# Shaping a minibinder against an L7Ae-like protein

A glutamate on one of the target's helices met two arginines of the starting binder at once. That target was the 50S ribosomal protein L7Ae-like protein of a Bacillota bacterium, and the binder was an 88-residue minibinder. All structures here were modelled, and all binding effects were predicted from them rather than measured.

Target sequence: MAISGSECGTSLSVGTKQTKLAIEKGEAVKVFIAGDADAKLVEPIAELCRELGIPLVSVVSMRELGKACGIQVGAAAAAMVRK

Starting binder: GPPLAKLSPMEIAVRIARFLRRQVESGSPGDDALEAELRAFMREARRQLRKSEARDVVRMLERNVIPSFPPAFRKRFKRQLKELLKPQ

Backbone model:
Amino acid sequence: MAISGSECGTSLSVGTKQTKLAIEKGEAVKVFIAGDADAKLVEPIAELCRELGIPLVSVVSMRELGKACGIQVGAAAAAMVRK
Amino acid sequence: GPPLAKLSPMEIAVRIARFLRRQVESGSPGDDALEAELRAFMREARRQLRKSEARDVVRMLERNVIPSFPPAFRKRFKRQLKELLKPQ
Repeated sequence: MAISGSECGTSLSVGTKQTKLAIEKGEAVKVFIAGDADAKLVEPIAELCRELGIPLVSVVSMRELGKACGIQVGAAAAAMVRK
Repeated sequence: GPPLAKLSPMEIAVRIARFLRRQVESGSPGDDALEAELRAFMREARRQLRKSEARDVVRMLERNVIPSFPPAFRKRFKRQLKELLKPQ
């Protein structure tokens, strides 16, 4: 899965803090969470997405999400953000 | 209602989304009691938010939450959200 491939006015914010910030600013178009991430870390993000109607995608693992974001480390969450 | 505890912009957005959803679930697009309750909440929230935060909350709700509701409610809900942007 290639998330960074979106060219229609979006970019990525990677990390749980960056993802929460993007949601708070109203910039998050879609949010990704890793299925093997610490639930205490990602479940609050998932709940916000459900409450606020933001599309949420689960990725099988932090390794896969990091790869999809184009980074060399795992990621627990990421947001696709409009520019 | 009771004074609002300090809430983050995200918590405020979630509360507003729940108020709007309650109006839809009531089956009446013009439930005055629910609209008045939301207005009171937003008036208090406006006192806690910076102007930029209030704009962010309204933008998020208009982009992500309002479109999820039946069309008959959308214009009314956008009007209700203006309360958050009014000067103090």

The glutamate was target E51, and its partners were R18 and R21 on binder helix 1. Binder helix 3 ran past target K25, G26, E27 and R82, and both helices touched target L52. Every swap was made in the binder, and each candidate was compared with the current lead, initially the starting design.

## The helices facing target E51 and L52

M10A+M60F+R63K+V65L scored below the starting design. Binder M10 had rested on target I23, E24 and L48, M60 and V65 on L52, and R63 had hydrogen-bonded to the G26 backbone. The candidate had no reliable placement, and no single swap could be blamed.

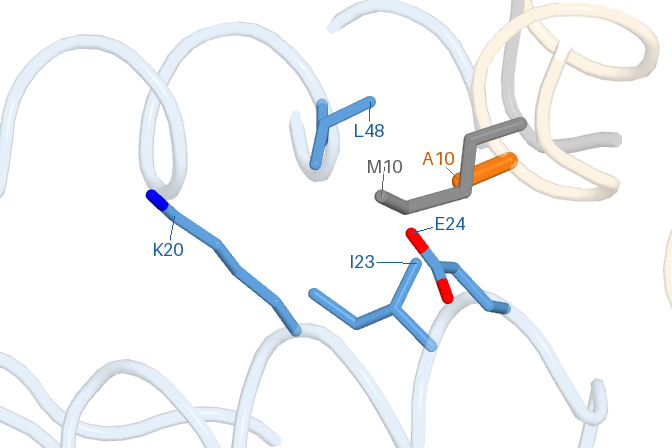
M10A near target K20, I23, E24 and L48, with the old side chain gray, the new one orange and target residues blue. Only one of the repeated predictions is pictured each time, with dashes for its possible hydrogen bonds; the text goes by what most predictions agree on, which may be fewer bonds.

R18N was computed to be unfavorable. Arginine had formed a salt bridge with target E51, which short, neutral asparagine cannot do. The binding mode became uncertain, suggesting that this charge pair helped anchor helix 1.

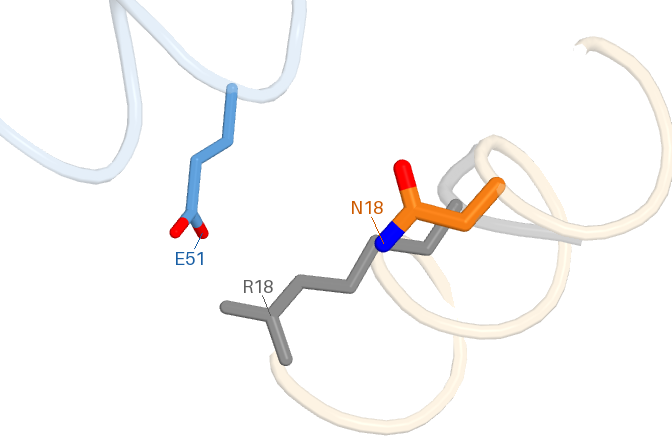
R18N beside target E51.

V14K+V65F was expected to be a weaker binder. Both valines had lain against target L52, and V14 also against E51. No clear arrangement emerged; a charge or a bulky ring may have fitted poorly beside the leucine.

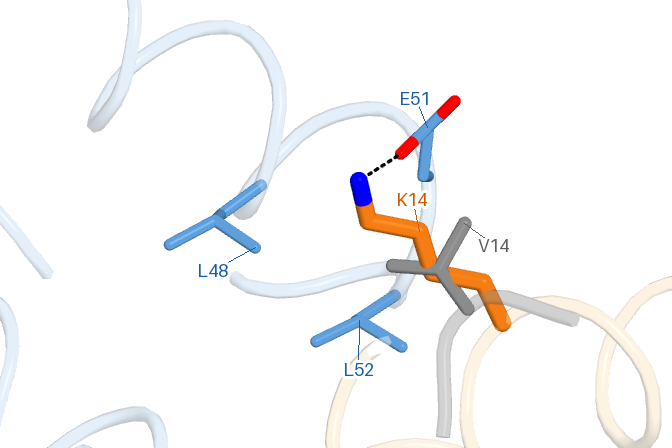
V14K near target L48, E51 and L52.

A13G+V14L+A17G+R59L was predicted to be damaging, and its position was unresolved. Leucine could not reproduce binder R59's salt bridge to target E27 or its hydrogen bond to the K25 backbone. The glycines, replacing alanines that grazed the target, may also have loosened helix 1.

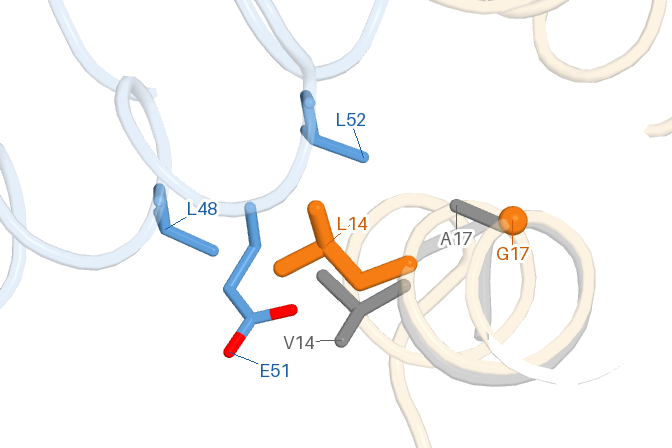
V14L and A17G overlaid on the earlier design's pose, near target L48, E51 and L52.

R18L+R63H scored below the current lead, with no dependable docking. It removed the arginines facing target E51 and G26. Given R18N, losing the E51 salt bridge was a plausible cause.

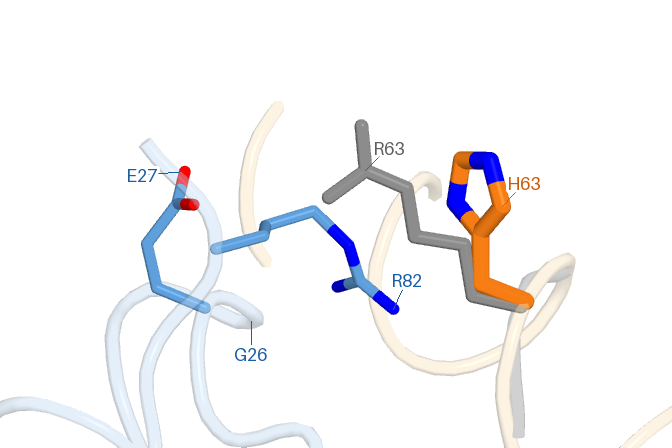
R63H overlaid on the earlier design's pose, near target G26, E27 and R82.

A17I alone was computed to be unfavorable. Alanine had only brushed target E51, and isoleucine left the placement in doubt. Perhaps the gap was too narrow for a branched side chain.

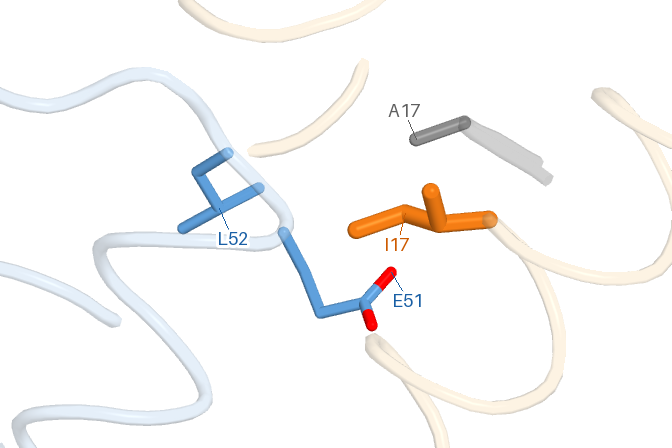
A17I beside target E51 and L52.

## The edge at target E24 and K25

M10S+A36G scored above the starting design and became the current lead. Serine gave up methionine's contact with target I23 but hydrogen-bonded to E24 and still touched L48. A small hydroxyl plausibly suited this acidic edge, although binder R59 lost its salt bridge to target E27. Binder G36 made no lasting contact, and its share was unknown.

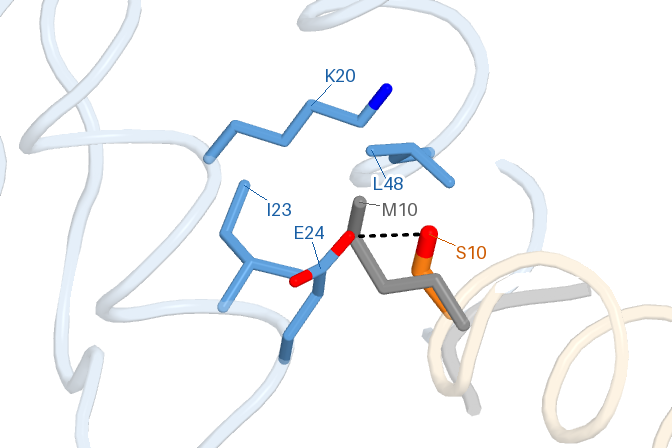
M10S near target K20, I23, E24 and L48.

L4M+D56N was predicted to be advantageous and was carried forward. Binder residue 4 stayed off the interface, while N56 lay against target K25 as aspartate had. Binder R59 traded its K25 backbone bond for the E27 salt bridge, and R63 gained a bond to the target R82 backbone. Removing a negative charge near target E24 and E27 may have helped, but neither swap was tested alone.

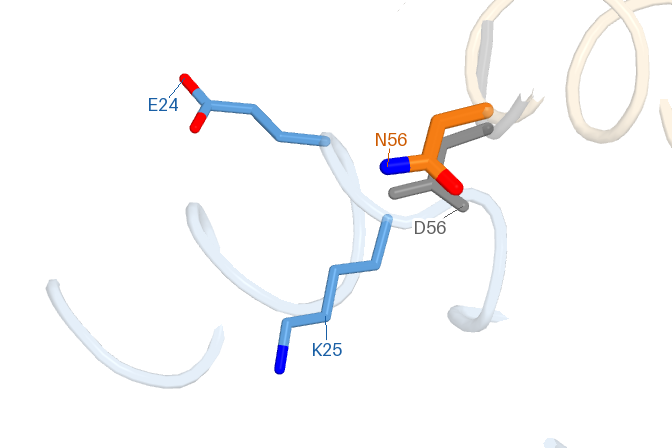
D56N beside target E24 and K25.

## Helix 3 and the target loops

A13V+R21K+N64D+V65L scored far below the current lead and could not be placed reliably. Binder R21 had engaged both the carboxylate and the backbone of target E51, which lysine may struggle to do. Aspartate also put a charge where N64 had touched target I54.

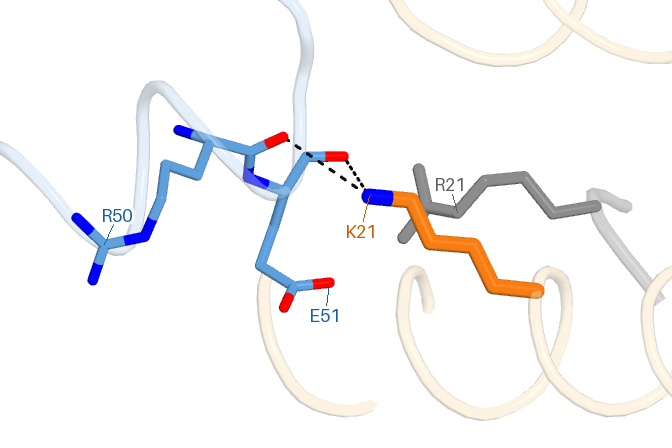
R21K beside target R50 and E51.

S10T+R63H was predicted to be tolerated, without displacing the current lead. Threonine leaned on target L48, and histidine kept the bond to the G26 backbone while hydrogen-bonding to R82. Binder R59 exchanged E27 for the K25 backbone, and M60 left L52. This result pointed toward R18L as the trouble in R18L+R63H.

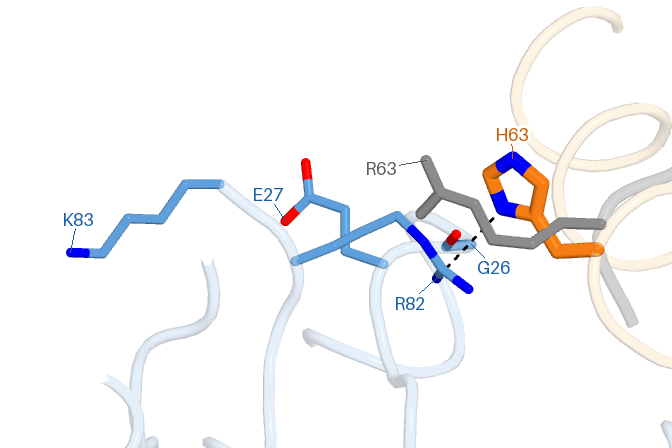
R63H near target G26, E27, R82 and K83.

M60V was expected to be a much stronger binder and became the current lead. Valine touched target G26 and L52, the partners methionine had in the starting design. Binder P9 now reached target E24, while R59 and R63 rearranged their contacts. The compact side chain may have let the proteins sit closer, though the contacts alone did not explain so large a gain.

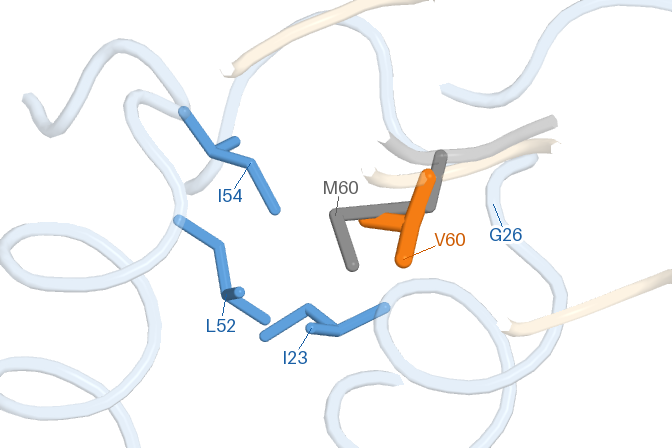
M60V among target I23, G26, L52 and I54.

## The flanks of the site, from target E24 to I54

P9H was computed to be unfavorable. Histidine retained proline's contact with target E24 and even added a hydrogen bond, so the contacts did not account for the loss. Proline's rigidity near the start of helix 1 may have mattered more.

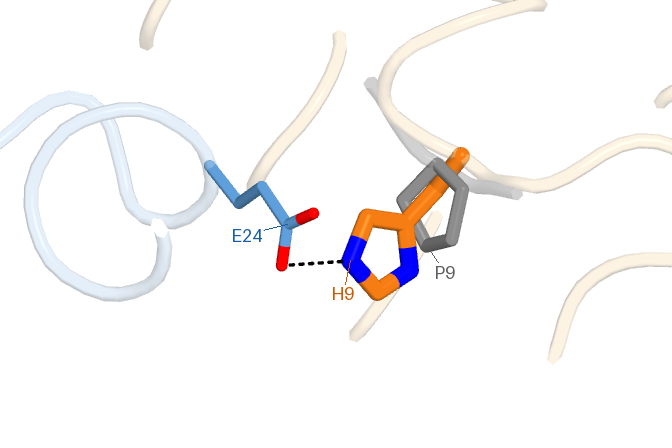
P9H beside target E24.

P9I+R59Y+R63A+N64A was predicted to be severely damaging, and no trustworthy complex resulted. Besides removing the proline, it took away the arginines bonded to the backbone of target K25 and G26 and trimmed the side chain on I54. Helix 3 probably lost much of its hold.

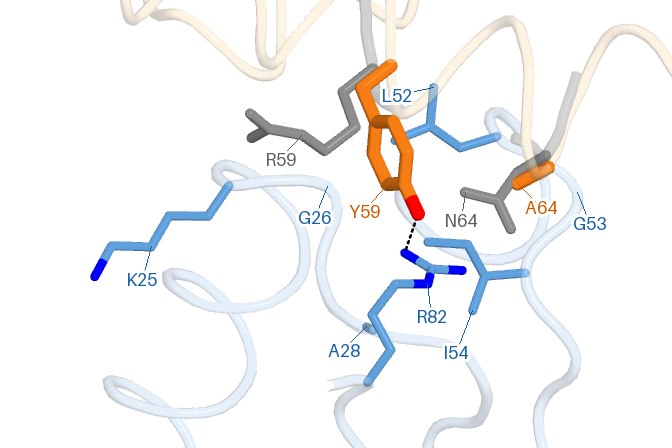
R59Y and N64A near target K25, G26, A28, L52, G53, I54 and R82.

S10F+A17E+R18E+R21W scored far below the current lead, with its orientation unsettled. Both arginines serving target E51 disappeared and glutamates arrived nearby, likely turning attraction into repulsion. A large ring also replaced the serine against target L48.

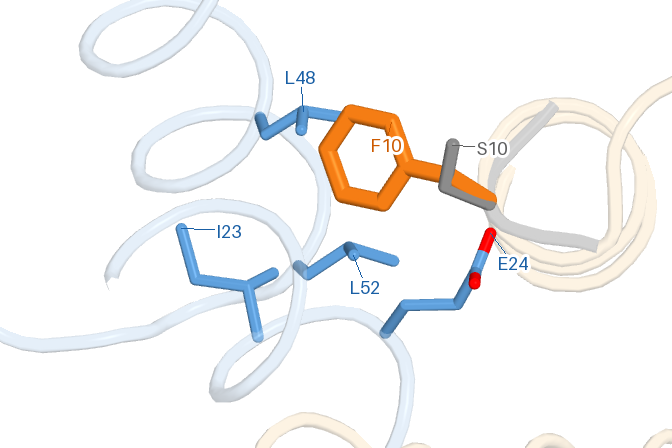
S10F overlaid on the earlier design's pose, near target I23, E24, L48 and L52.

## Around target L52, L48 and the R82 loop

S28A+V65T+F69L+R79A was computed to be favorable and was adopted. Only binder residue 65 held steady contact with the target. Valine had simply packed against target L52, whereas threonine hydrogen-bonded to its backbone through both main chain and hydroxyl. Binder R59 shifted from target K25 to E27 and the K83 backbone, and R63 bonded to the R82 backbone. Threonine, similar in shape to valine but polar, was a plausible contributor, although it was never isolated.

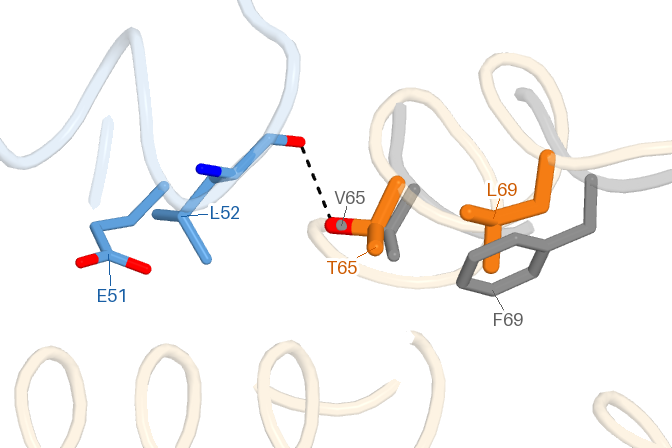
V65T and F69L near target E51 and L52.

R21W+V60I was expected to be a much weaker binder. Tryptophan kept no steady contact where arginine had held target E51. Isoleucine touched target E24 and L52 instead of G26 and L52, and binder R59 and R63 lost their bonds to the R82–K83 backbone. Either the missing charge or the added bulk could have been responsible.

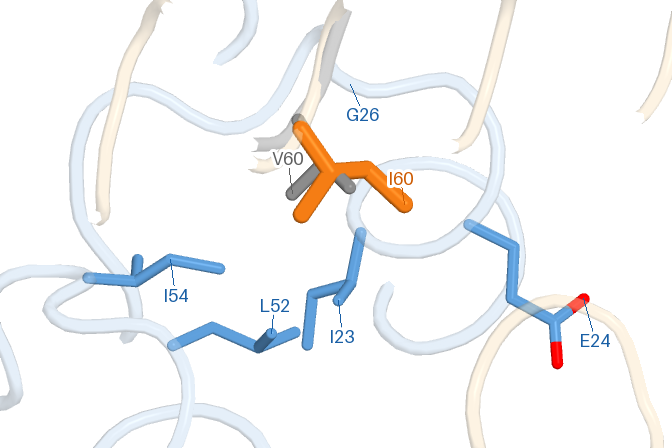
V60I among target I23, E24, G26, L52 and I54.

S10T scored about level with the current lead, which was retained. Both side chains only skimmed target E24 and L48, so the extra methyl apparently had little to do.

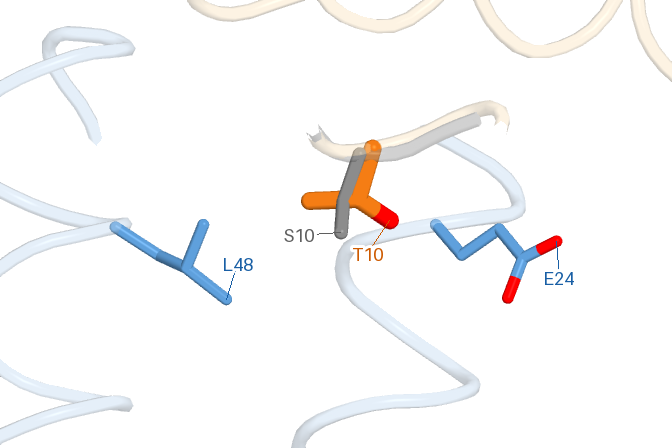
S10T near target E24 and L48.

R18H+L61G+R63A+N64F was predicted to be highly damaging, leaving no credible placement. It removed the arginines bonded to target E51 and to the G26, R82 and K83 backbone. It also put glycine inside helix 3 and a ring where asparagine had met target I54.

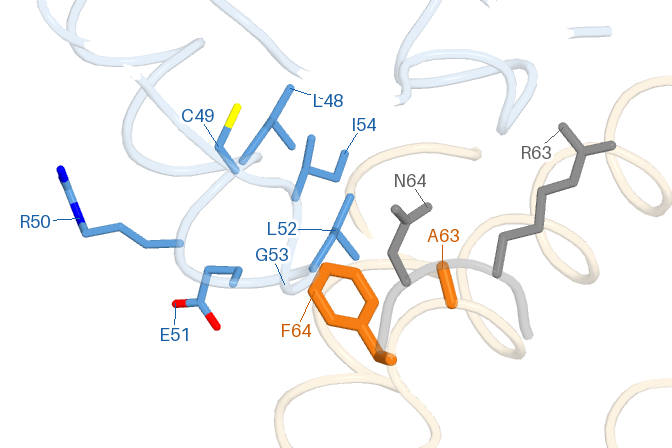
N64F and R63A overlaid on the earlier design's pose, near target L48, E51, L52, G53 and I54.

R18Q+R63L scored far below the current lead. Glutamine made only glancing contact with target E51, and leucine, lacking side-chain donors, merely grazed G26 and R82. Binder R59 also lost target E27 and K83, and V60 left L52, suggesting that the interface depended on these polar anchors.

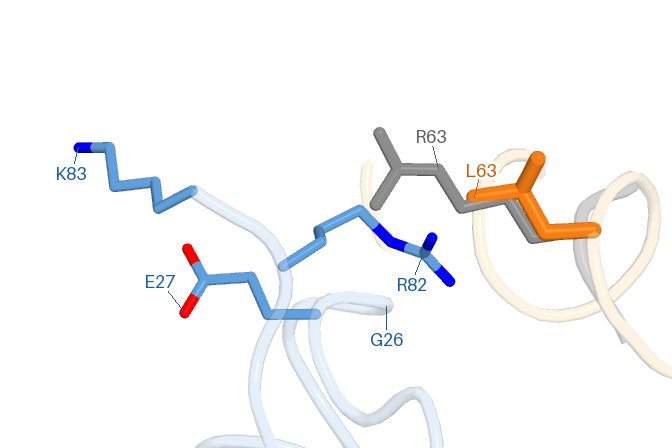
R63L near target G26, E27, R82 and K83.

## What the target asks of a binder

The best design carried L4M+M10S+S28A+A36G+D56N+M60V+V65T+F69L+R79A. It was expected to be a far stronger binder than the start, and its interface was modelled with confidence.

Best binder: GPPMAKLSPSEIAVRIARFLRRQVESGAPGDDALEGELRAFMREARRQLRKSEARNVVRVLERNTIPSLPPAFRKRFKAQLKELLKPQ

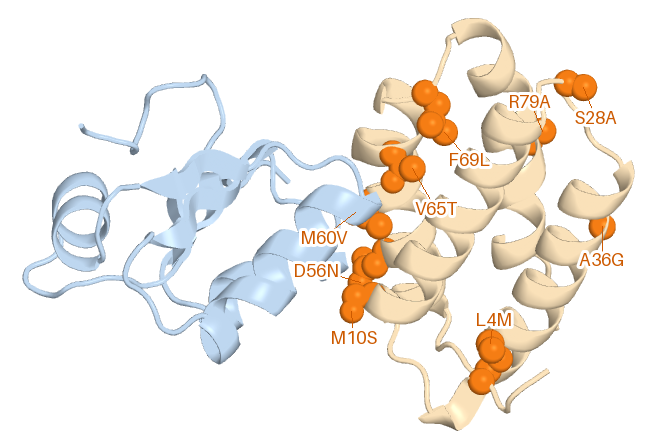
The whole final complex, with the target pale blue, the binder pale orange and side chains that differ from the start as orange spheres.

The predictions favored arginines at binder positions 18 and 21, paired with target E51. Every candidate that replaced either fell behind, though only position 18 was tested alone. Around target L52 they favored compact side chains: binder V14, T65 bonding to the backbone, and especially V60, the clearest single gain.

Along the target loops, the favored design used binder R59 to reach E27 and the K83 backbone, and R63 to donate hydrogen bonds to the G26, R82 and K83 backbone. Histidine at 63 was tolerated in an earlier lead. Binder N56 and N64 rested on target K25 and I54, while the E24 edge suited proline at 9 and serine or threonine at 10.

The predictions argued against acids facing target E51, bulk at binder position 17, nonpolar replacements at 59 or 63, and glycines in the contact helices, although most of that evidence came from combined swaps.